Q: The target is a ribosomal-protein-alanine N-acetyltransferase from unclassified Hyphomicrobiales.

Target sequence: MRPWRRRAILLRDLRAEDAPALARLHGLAFHRGWGEDEFEQLLAASSSLGEAASFSRGGGLQGFVLSRIAGVEAEILSIVVDPPARRQGVARSLLSRHLDRLRERGVREVFLEVDEGNQPALAFYETFGLKTVGRRRGYYPRSSGGRGGALVLRCDLDG

Starting minibinder: DDDDDDEAYEILQSLINAIYELAVKRGDSNAKTIRKSLQEFAEEVKNSDNEYRRYRTLSFFYRILERIRSR

Computed backbone of the complex, before any changes:
């Protein structure tokens, strides 16, 4: 018999030097991963907000969340967890902290786009009160192959 | 190729101007902050050859425009 182990999840702000790790994790999660240069530019933008998760101080990055903010609205660009770290509460810790950070920045509405076929992600987002408000066709790269729509989800952050 | 990037950038700049002018007309106190943020995002995708990121950036700009228009 093996008892499961609860691991502390340490959260910190994303830094420019995280770009290689973000690109690696993003590439594992998506057919069209973003490159290091793209993450570097996103992390340099003053209107971006993001957090990294690890299991120990100075330890490897186990997941991240990244948003961009314009006024009272934000879009979650990506939330990714390293496959070996999944089902240990990392995504939940990241998103919970991130939504609090967005509220502190004055954000009142948060949007994200998710592949309509990604049932695990849809179920996860529903537990945070994210609700489908639209569907985007053709917003996935057409030249990449893979035909599918995205759902647009929305969460209100004001009380 | 460079011409295509310039066209996308000009489209984003036109949207920024339209969003800003409408936000000002509607008395939105975030008008200047919105313009600054959108300019950062337009610059970010100007150097990207990722078509998906451009689509998401355009979608985000249109969502903000719809929000201000509906108020």
């Amino acid at each position: 018999m093996r008892p499961w182990r609860r691991r502390a999840i340490l959260l910190r702000d994303l830094r420019a030097e995280d770009a290689p790790a973000l690109a690696r994790l993003h590439g594992l999660a998506f057919h069209r991963g973003w490159g290091e240069d793209e993450f570097e530019q996103l992390l340099a933008a003053s209107s971006s907000l993001g957090e990294a998760a690890s299991f120990s101080r100075g330890g490897g990055l186990q997941g991240f969340v990244l948003s961009r903010i314009a006024g009272v609205e934000a879009e979650i660009l990506s939330i990714v967890v390293d496959p070996p770290a999944r089902r240990q509460g990392v995504a939940r810790s990241l998103l919970s902290r991130h939504l609090d950070r967005l509220r502190e920045r004055g954000v009142r509405e948060v949007f994200l786009e998710v592949d309509e076929g990604n049932q695990p992600a849809l179920a996860f987002y529903e537990t945070f009160g994210l609700k489908t408000v639209g569907r985007r066709r053709g917003y996935y790269p057409r030249s990449s192959g893979g035909r599918g729509g995205a759902l647009v989800l929305r969460c209100d952050l004001d009380g | 190729d460079d011409d295509d990037d310039d066209e996308a950038y000009e489209i984003l700049q036109s949207l920024i101007n339209a969003i800003y002018e409408l936000a000002v007309k509607r008395g939105d106190s975030n008008a200047k902050t919105i313009r600054k943020s959108l300019q950062e995002f337009a610059e970010e995708v100007k150097n990207s050859d990722n078509e998906y990121r451009r689509y998401r950036t355009l979608s985000f700009f249109y969502r903000i425009l719809e929000r201000i228009r509906s108020r």

Every structure and outcome here is predicted, with no binding measurements involved.

What do the binder mutations N47L and F60Y do in the first trial?

A: The design ranks worse. Binder N47, in a loop, has no steady target contact, while F60 on helix 3 rests against target R68, A70, A74 and E75. The variant cannot be placed reliably, so its contacts are unknown. The starting design remains the parent sequence, the one each trial builds on.

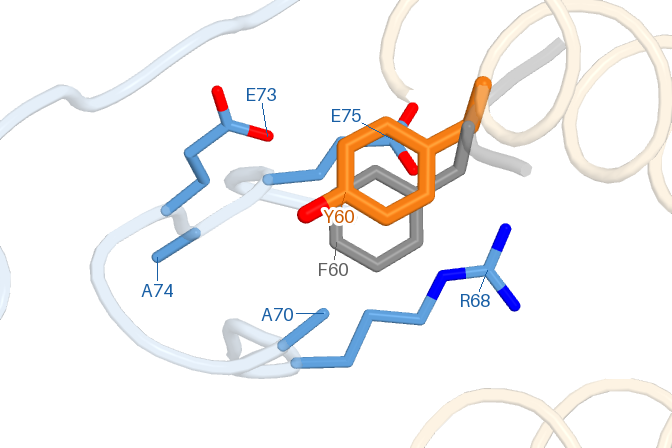
F60Y near target R68, A70 and E75, with the old side chain gray, the new one orange and target residues blue. These views use one predicted model apiece and draw its polar contacts as dashes; the text counts only contacts that most of the models share.

Q: What about N30A with L38R?

A: Predicted binding is far weaker. Binder loop residue N30 grazes target G71 and V72, and L38 on helix 2 grazes target A70. A long, charged arginine may fit poorly there, but no dependable complex emerges to show it.

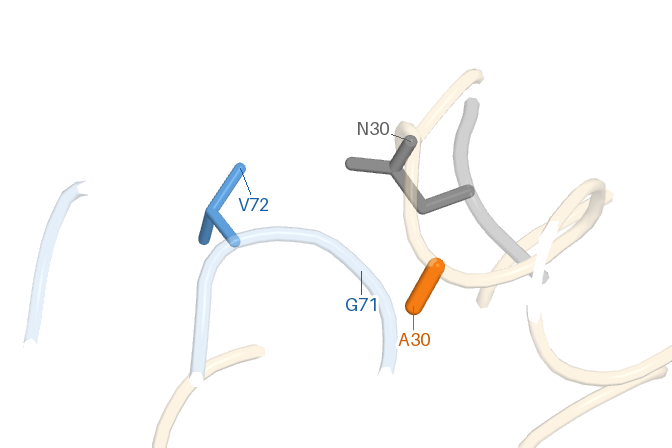
N30A beside target G71 and V72.

Q: And I64H alone?

A: It is expected to hurt badly. Binder I64, on helix 3, only brushes target A70 and E73, yet with histidine the binding arrangement becomes uncertain. Such light contact hardly explains the loss; isoleucine may also support the binder's own fold.

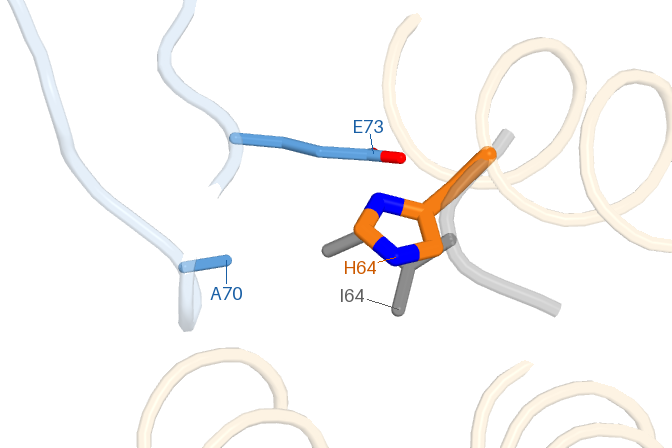
I64H next to target A70 and E73.

Q: How does F60Y fare by itself?

A: It ranks far worse, with no trustworthy placement. Tyrosine adds just a hydroxyl, so the site formed by target R68, A70, A74 and E75 may lack room or a partner for that polar group. The milder loss with N47L present is unexplained.

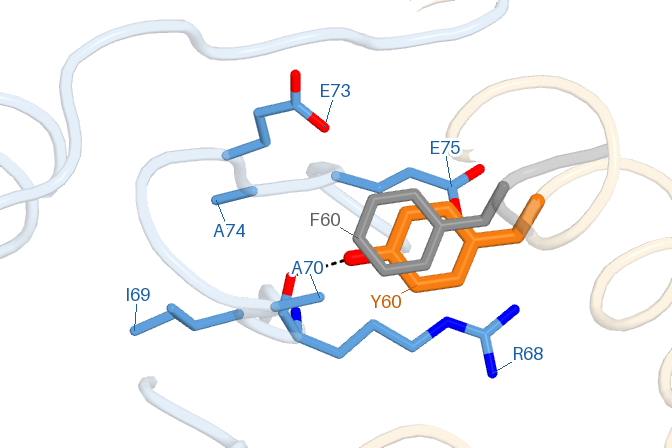
F60Y among target R68, A70, A74 and E75.

Q: What happens with D49F, N50Y and I64H?

A: By the model, this variant is far less likely to bind. In the parent sequence, loop residue D49 sits near the like-charged target E38, and N50 skims target W34 and E38. The new contacts are unresolved, and I64H is damaging enough alone that the aromatic mutations cannot be judged.

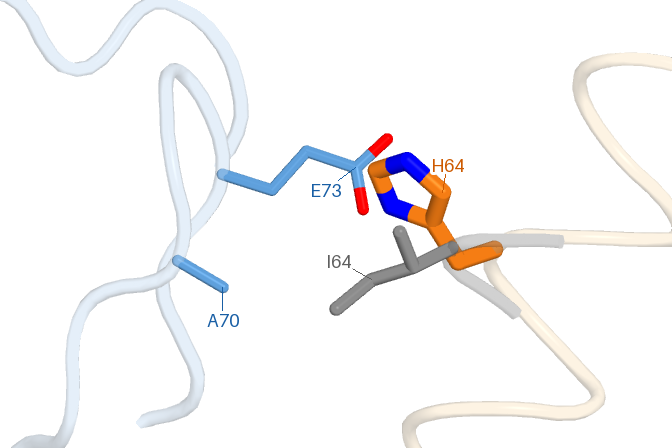
I64H with target A70 and E73.

Q: How about K36H, S59I and I64S?

A: They are expected to reduce affinity sharply. Binder K36 on helix 2 lightly meets target S46, and S59 on helix 3 hydrogen-bonds to target E113. An isoleucine side chain cannot make that bond, and serine at 64 removes hydrophobic bulk. Either could matter, but the variant's position is uncertain.

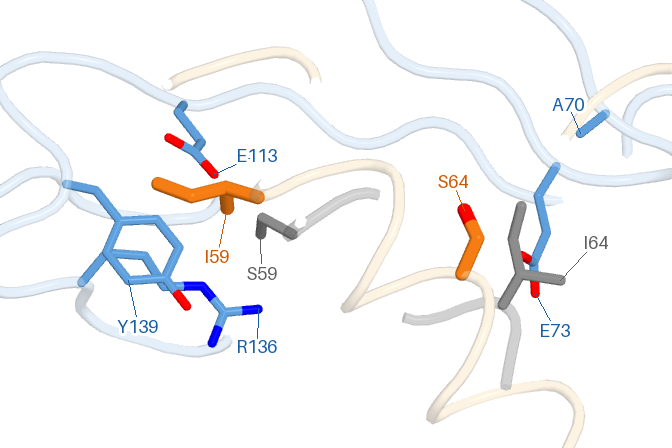
S59I and I64S, overlaid on the earlier design's pose, near target A70, E73 and E113.

Q: What comes of S37Y, E44V and Y52F?

A: Predicted binding is weaker. On binder helix 2, S37 hydrogen-bonds to target S47 and the I69 backbone, whereas tyrosine merely leans on target S46 and S47. Binder V44 keeps target L42 and adds Q41, while F52 on helix 3 retains target Y139 and Y140. The lost hydrogen bonds are a plausible cause.

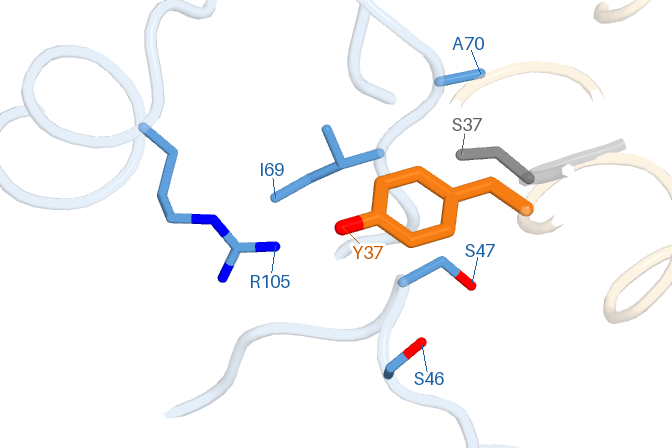
S37Y beside target S46, S47 and I69.

Q: And I34L, D49M and F60M?

A: The combination ranks worse. Binder residue 34, on helix 2, shifts from target G71 to A70, and M49 removes the like charge near target E38 without making a steady contact. Binder M60 only skims the site phenylalanine fills, suggesting that a flexible chain replaces the broad ring poorly.

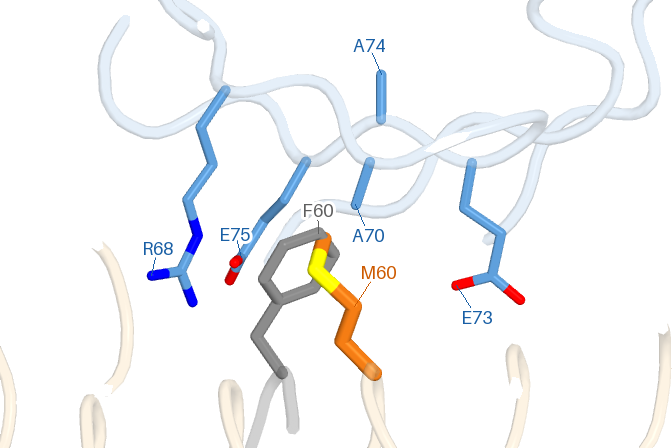
F60M among target R68, A70, E73 and E75.

Q: What do E40S and N50A do?

A: Predicted binding is about unchanged, so the parent sequence stays. Binder E40 on helix 2 hydrogen-bonds to target S46 and S47, while serine has no steady contact; binder A50 just brushes target E38. Those bonds may be dispensable, or offset by a new salt bridge from binder R71 to target E73.

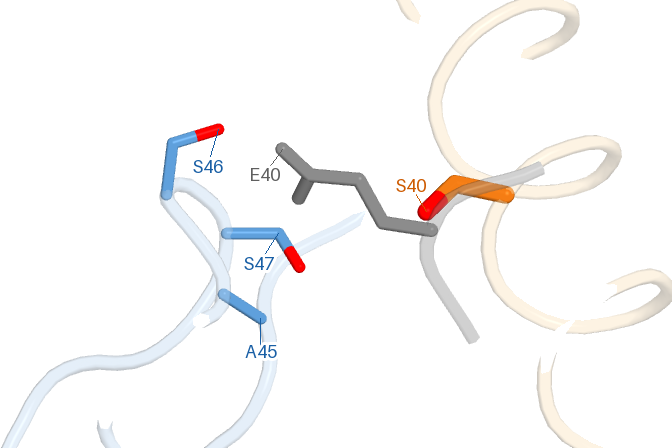
E40S near target A45, S46 and S47.

Q: What about R56N with F60L?

A: The pair is expected to hurt greatly. Binder R56 on helix 3 forms a salt bridge with target E75 and hydrogen-bonds to the backbone of target I76 and L77. Asparagine lacks that reach and charge, and leucine lacks the ring at 60. No reliable complex results, and either mutation could be responsible.

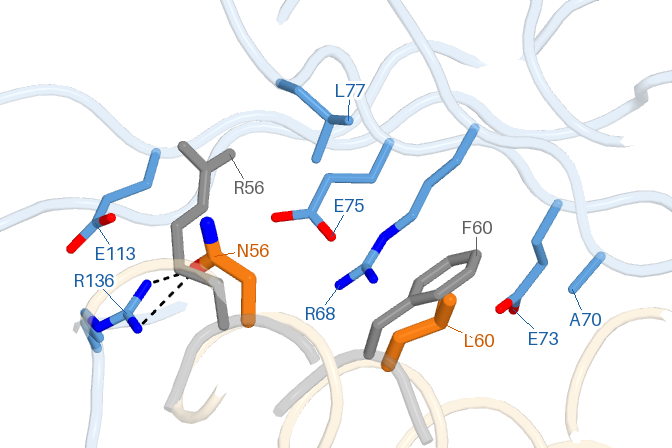
R56N and F60L near target R68, A70, E75 and L77.

Q: And Y55F with R56V?

A: This ranks far worse, leaving the binder's placement unclear. Binder Y55 lies against target Y139, which phenylalanine could in principle also do. Valine cannot reproduce the polar side-chain bonds of binder R56, making it the likelier cause.

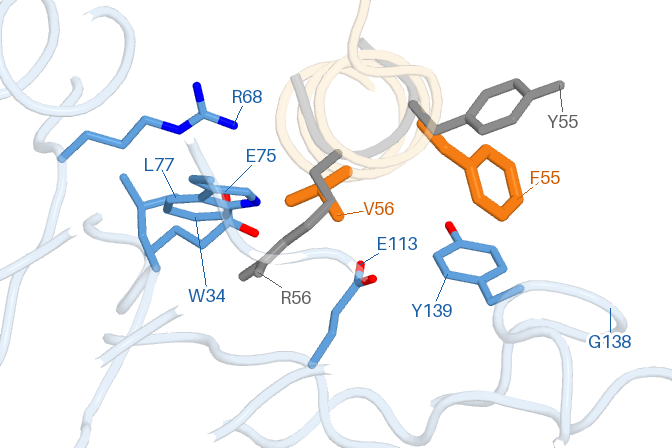
R56V and Y55F with target E75, L77 and Y139.

Q: How do E40I, F41V and R67K fare?

A: They are expected to reduce affinity. Binder I40 loses the hydrogen bonds to target S46 and S47, and the smaller V41 loosens packing with target S47, R68 and I69. On helix 3, binder R67 forms salt bridges with target E73 and E109; lysine keeps only E109 and approaches the positive target R154. Each loss may contribute.

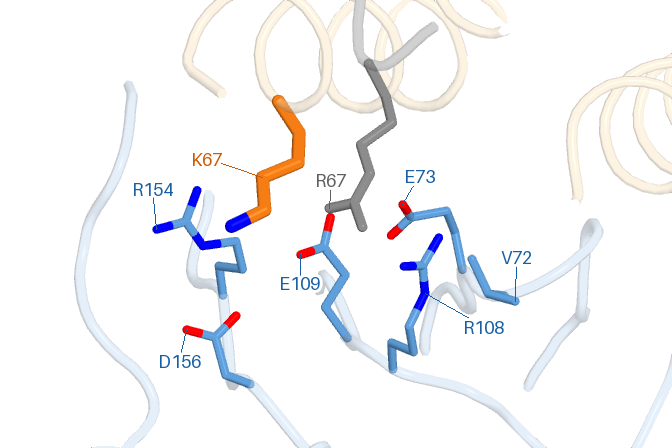
R67K near target E73, E109 and R154.

Q: What follows from Y52D and S59E?

A: The model makes binding less likely. Binder D52 keeps target Y140 but loses Y139, and E59 lies against target R136 instead of hydrogen-bonding to E113. A new salt bridge from binder R63 to target E75 apparently does not compensate.

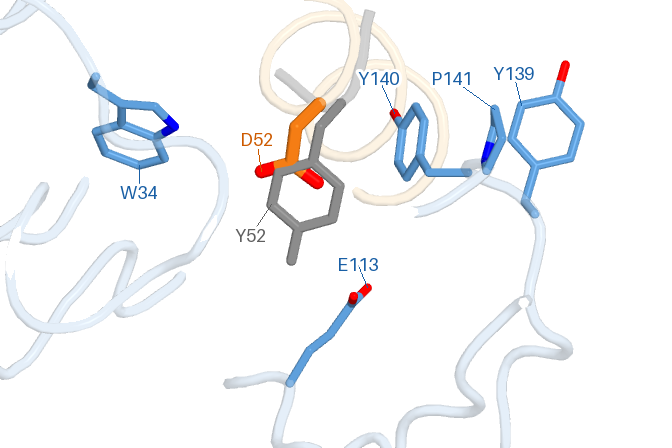
Y52D beside target W34, Y139 and Y140.

Q: What about E40S, Y52V and F60I?

A: Predicted binding is much weaker, and the new contacts cannot be assigned. The binder gives up the rings facing target Y139 and Y140 and the site around target A70. Since E40S is tolerated alongside N50A, suspicion falls on the other mutations, especially at the sensitive position 60.

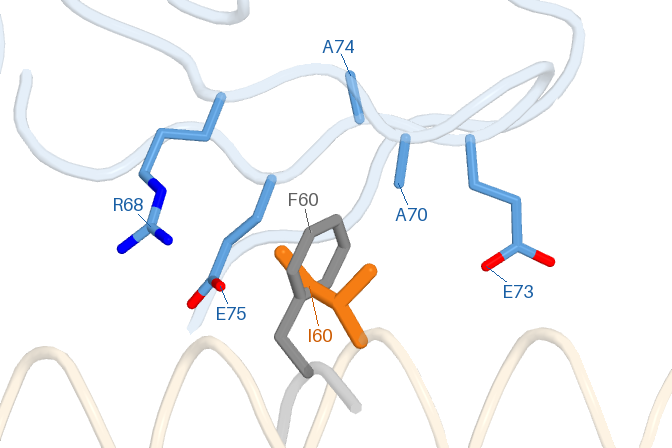
F60I among target R68, A70, A74 and E75.

Q: And Y52M, R53L and R56N?

A: Together they rank worse. Binder M52 keeps only target Y140. Binder L53 stays against target W34 and E38 but lacks arginine's salt bridge to E38, and N56 trades arginine's bonds for glancing contacts. This fits a need for R56 without isolating it.

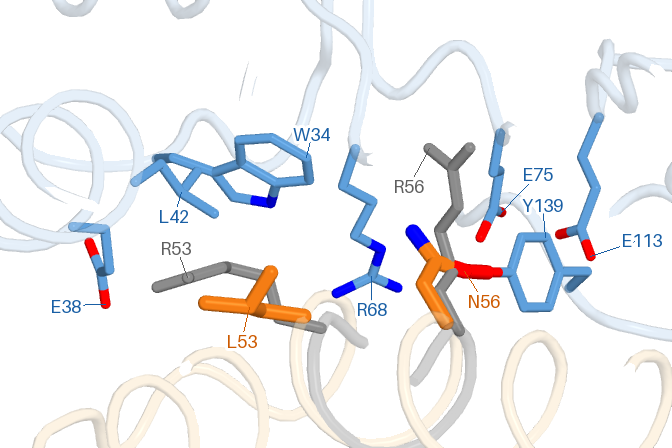
R56N and R53L near target W34, E38, R68 and E75.

Q: What does Y52E do alone?

A: It is expected to help, and becomes part of the parent sequence. Binder E52 gives up tyrosine's packing with target Y139 and Y140 and has no steady contact itself. Elsewhere, binder R67 gains target F111, and binder R71 forms a salt bridge with target E73. The benefit may be indirect, through a resettling of helix 3.

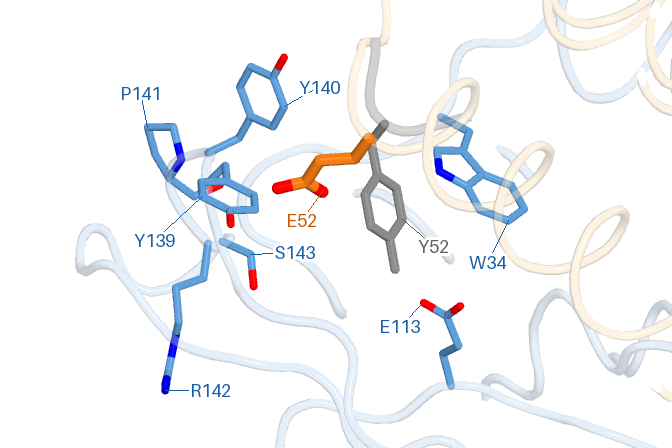
Y52E near target W34, Y139 and Y140.

Q: How about N30Q with R53L?

A: Predicted binding is stronger, and both mutations are carried forward. Binder Q30 brushes target G71 as well as V72. Binder L53 loses arginine's salt bridge to target E38 and its packing with W34 and L42, only grazing target W34 and R68. Meanwhile binder N50, E52 and F60 gain packing with target E38, W34 and E73, respectively. The smaller leucine may let its neighbours settle closer, though Q30 could share the credit.

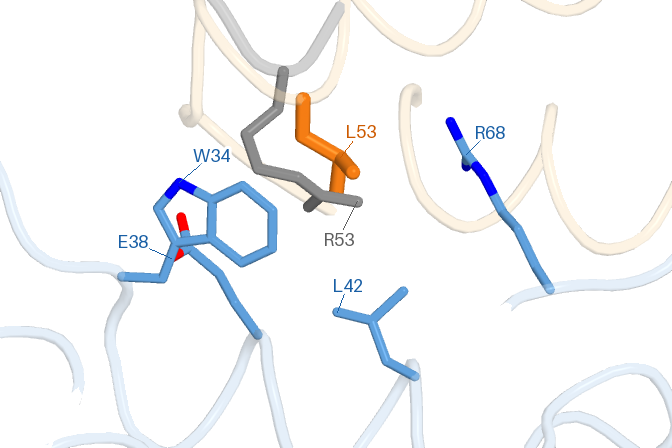
R53L among target W34, E38, L42 and R68.

Q: What happens with D49A and E52R?

A: The design ranks far worse, and neither is kept. In the current parent sequence, E52 lies against target W34 and hydrogen-bonds to it; arginine scarcely reaches it. Binder residue 49 goes from no steady contact to brushing target E38, while binder N50 loses a hydrogen bond to E38. Glutamate can accept a bond from tryptophan's ring NH and arginine's side chain cannot, which may explain part of the loss.

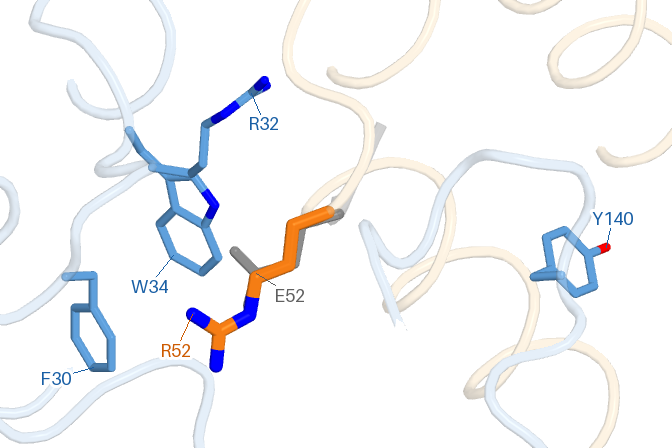
E52R beside target R32, W34 and Y140.

Q: And S29P, F41Q and E44A?

A: They are expected to enhance affinity, and all join the parent sequence. Binder Q41 stays against target R68 and replaces phenylalanine's other packing with hydrogen bonds to target S47 and the I69 backbone, although binder S37 loses its bond to S47. Binder residue 44 moves from target L42 to target Q41, and binder loop position 29 has no steady contact before or after. An amide may suit this polar strand edge, but no mutation is isolated.

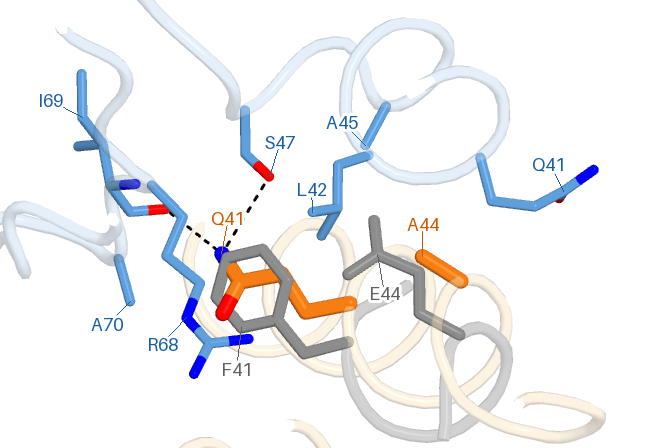
F41Q and E44A near target Q41, L42, S47, R68 and I69.

Q: Which design is best overall?

A: The one carrying S29P, N30Q, F41Q, E44A, Y52E and R53L. It ranks far better than the start, and its interface is confidently predicted.

Final sequence: DDDDDDEAYEILQSLINAIYELAVKRGDPQAKTIRKSLQEQAEAVKNSDNEELRYRTLSFFYRILERIRSR

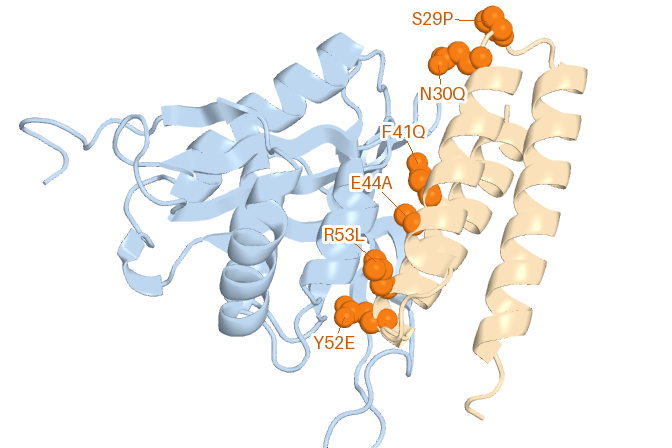
The whole final complex, with the target pale blue, the binder pale orange and side chains that differ from the start as orange spheres.

Q: What does this target want from a binder?

A: The predictions favor a helix 3 with phenylalanine at 60, against target R68, A70 and E73 to E75, and isoleucine at 64 beside it. Single mutations support both choices. Combined mutations suggest keeping arginine at 56, for target E75 and the nearby backbone, and more tentatively at 67, for target E73 and E109.

Near target W34 and E38, they favor glutamate at binder position 52, which ends up hydrogen-bonded to W34, and leucine at 53. On helix 2, they favor a hydrogen-bonding glutamine at 41 with a small alanine at 44. Of these gains, only Y52E is shown alone.

They argue against tyrosine at binder position 60 and histidine at 64. With less certainty, they also disfavor aliphatic residues at 60, shorter neutral ones at 56, arginine at 38 or 52, and tyrosine at 37.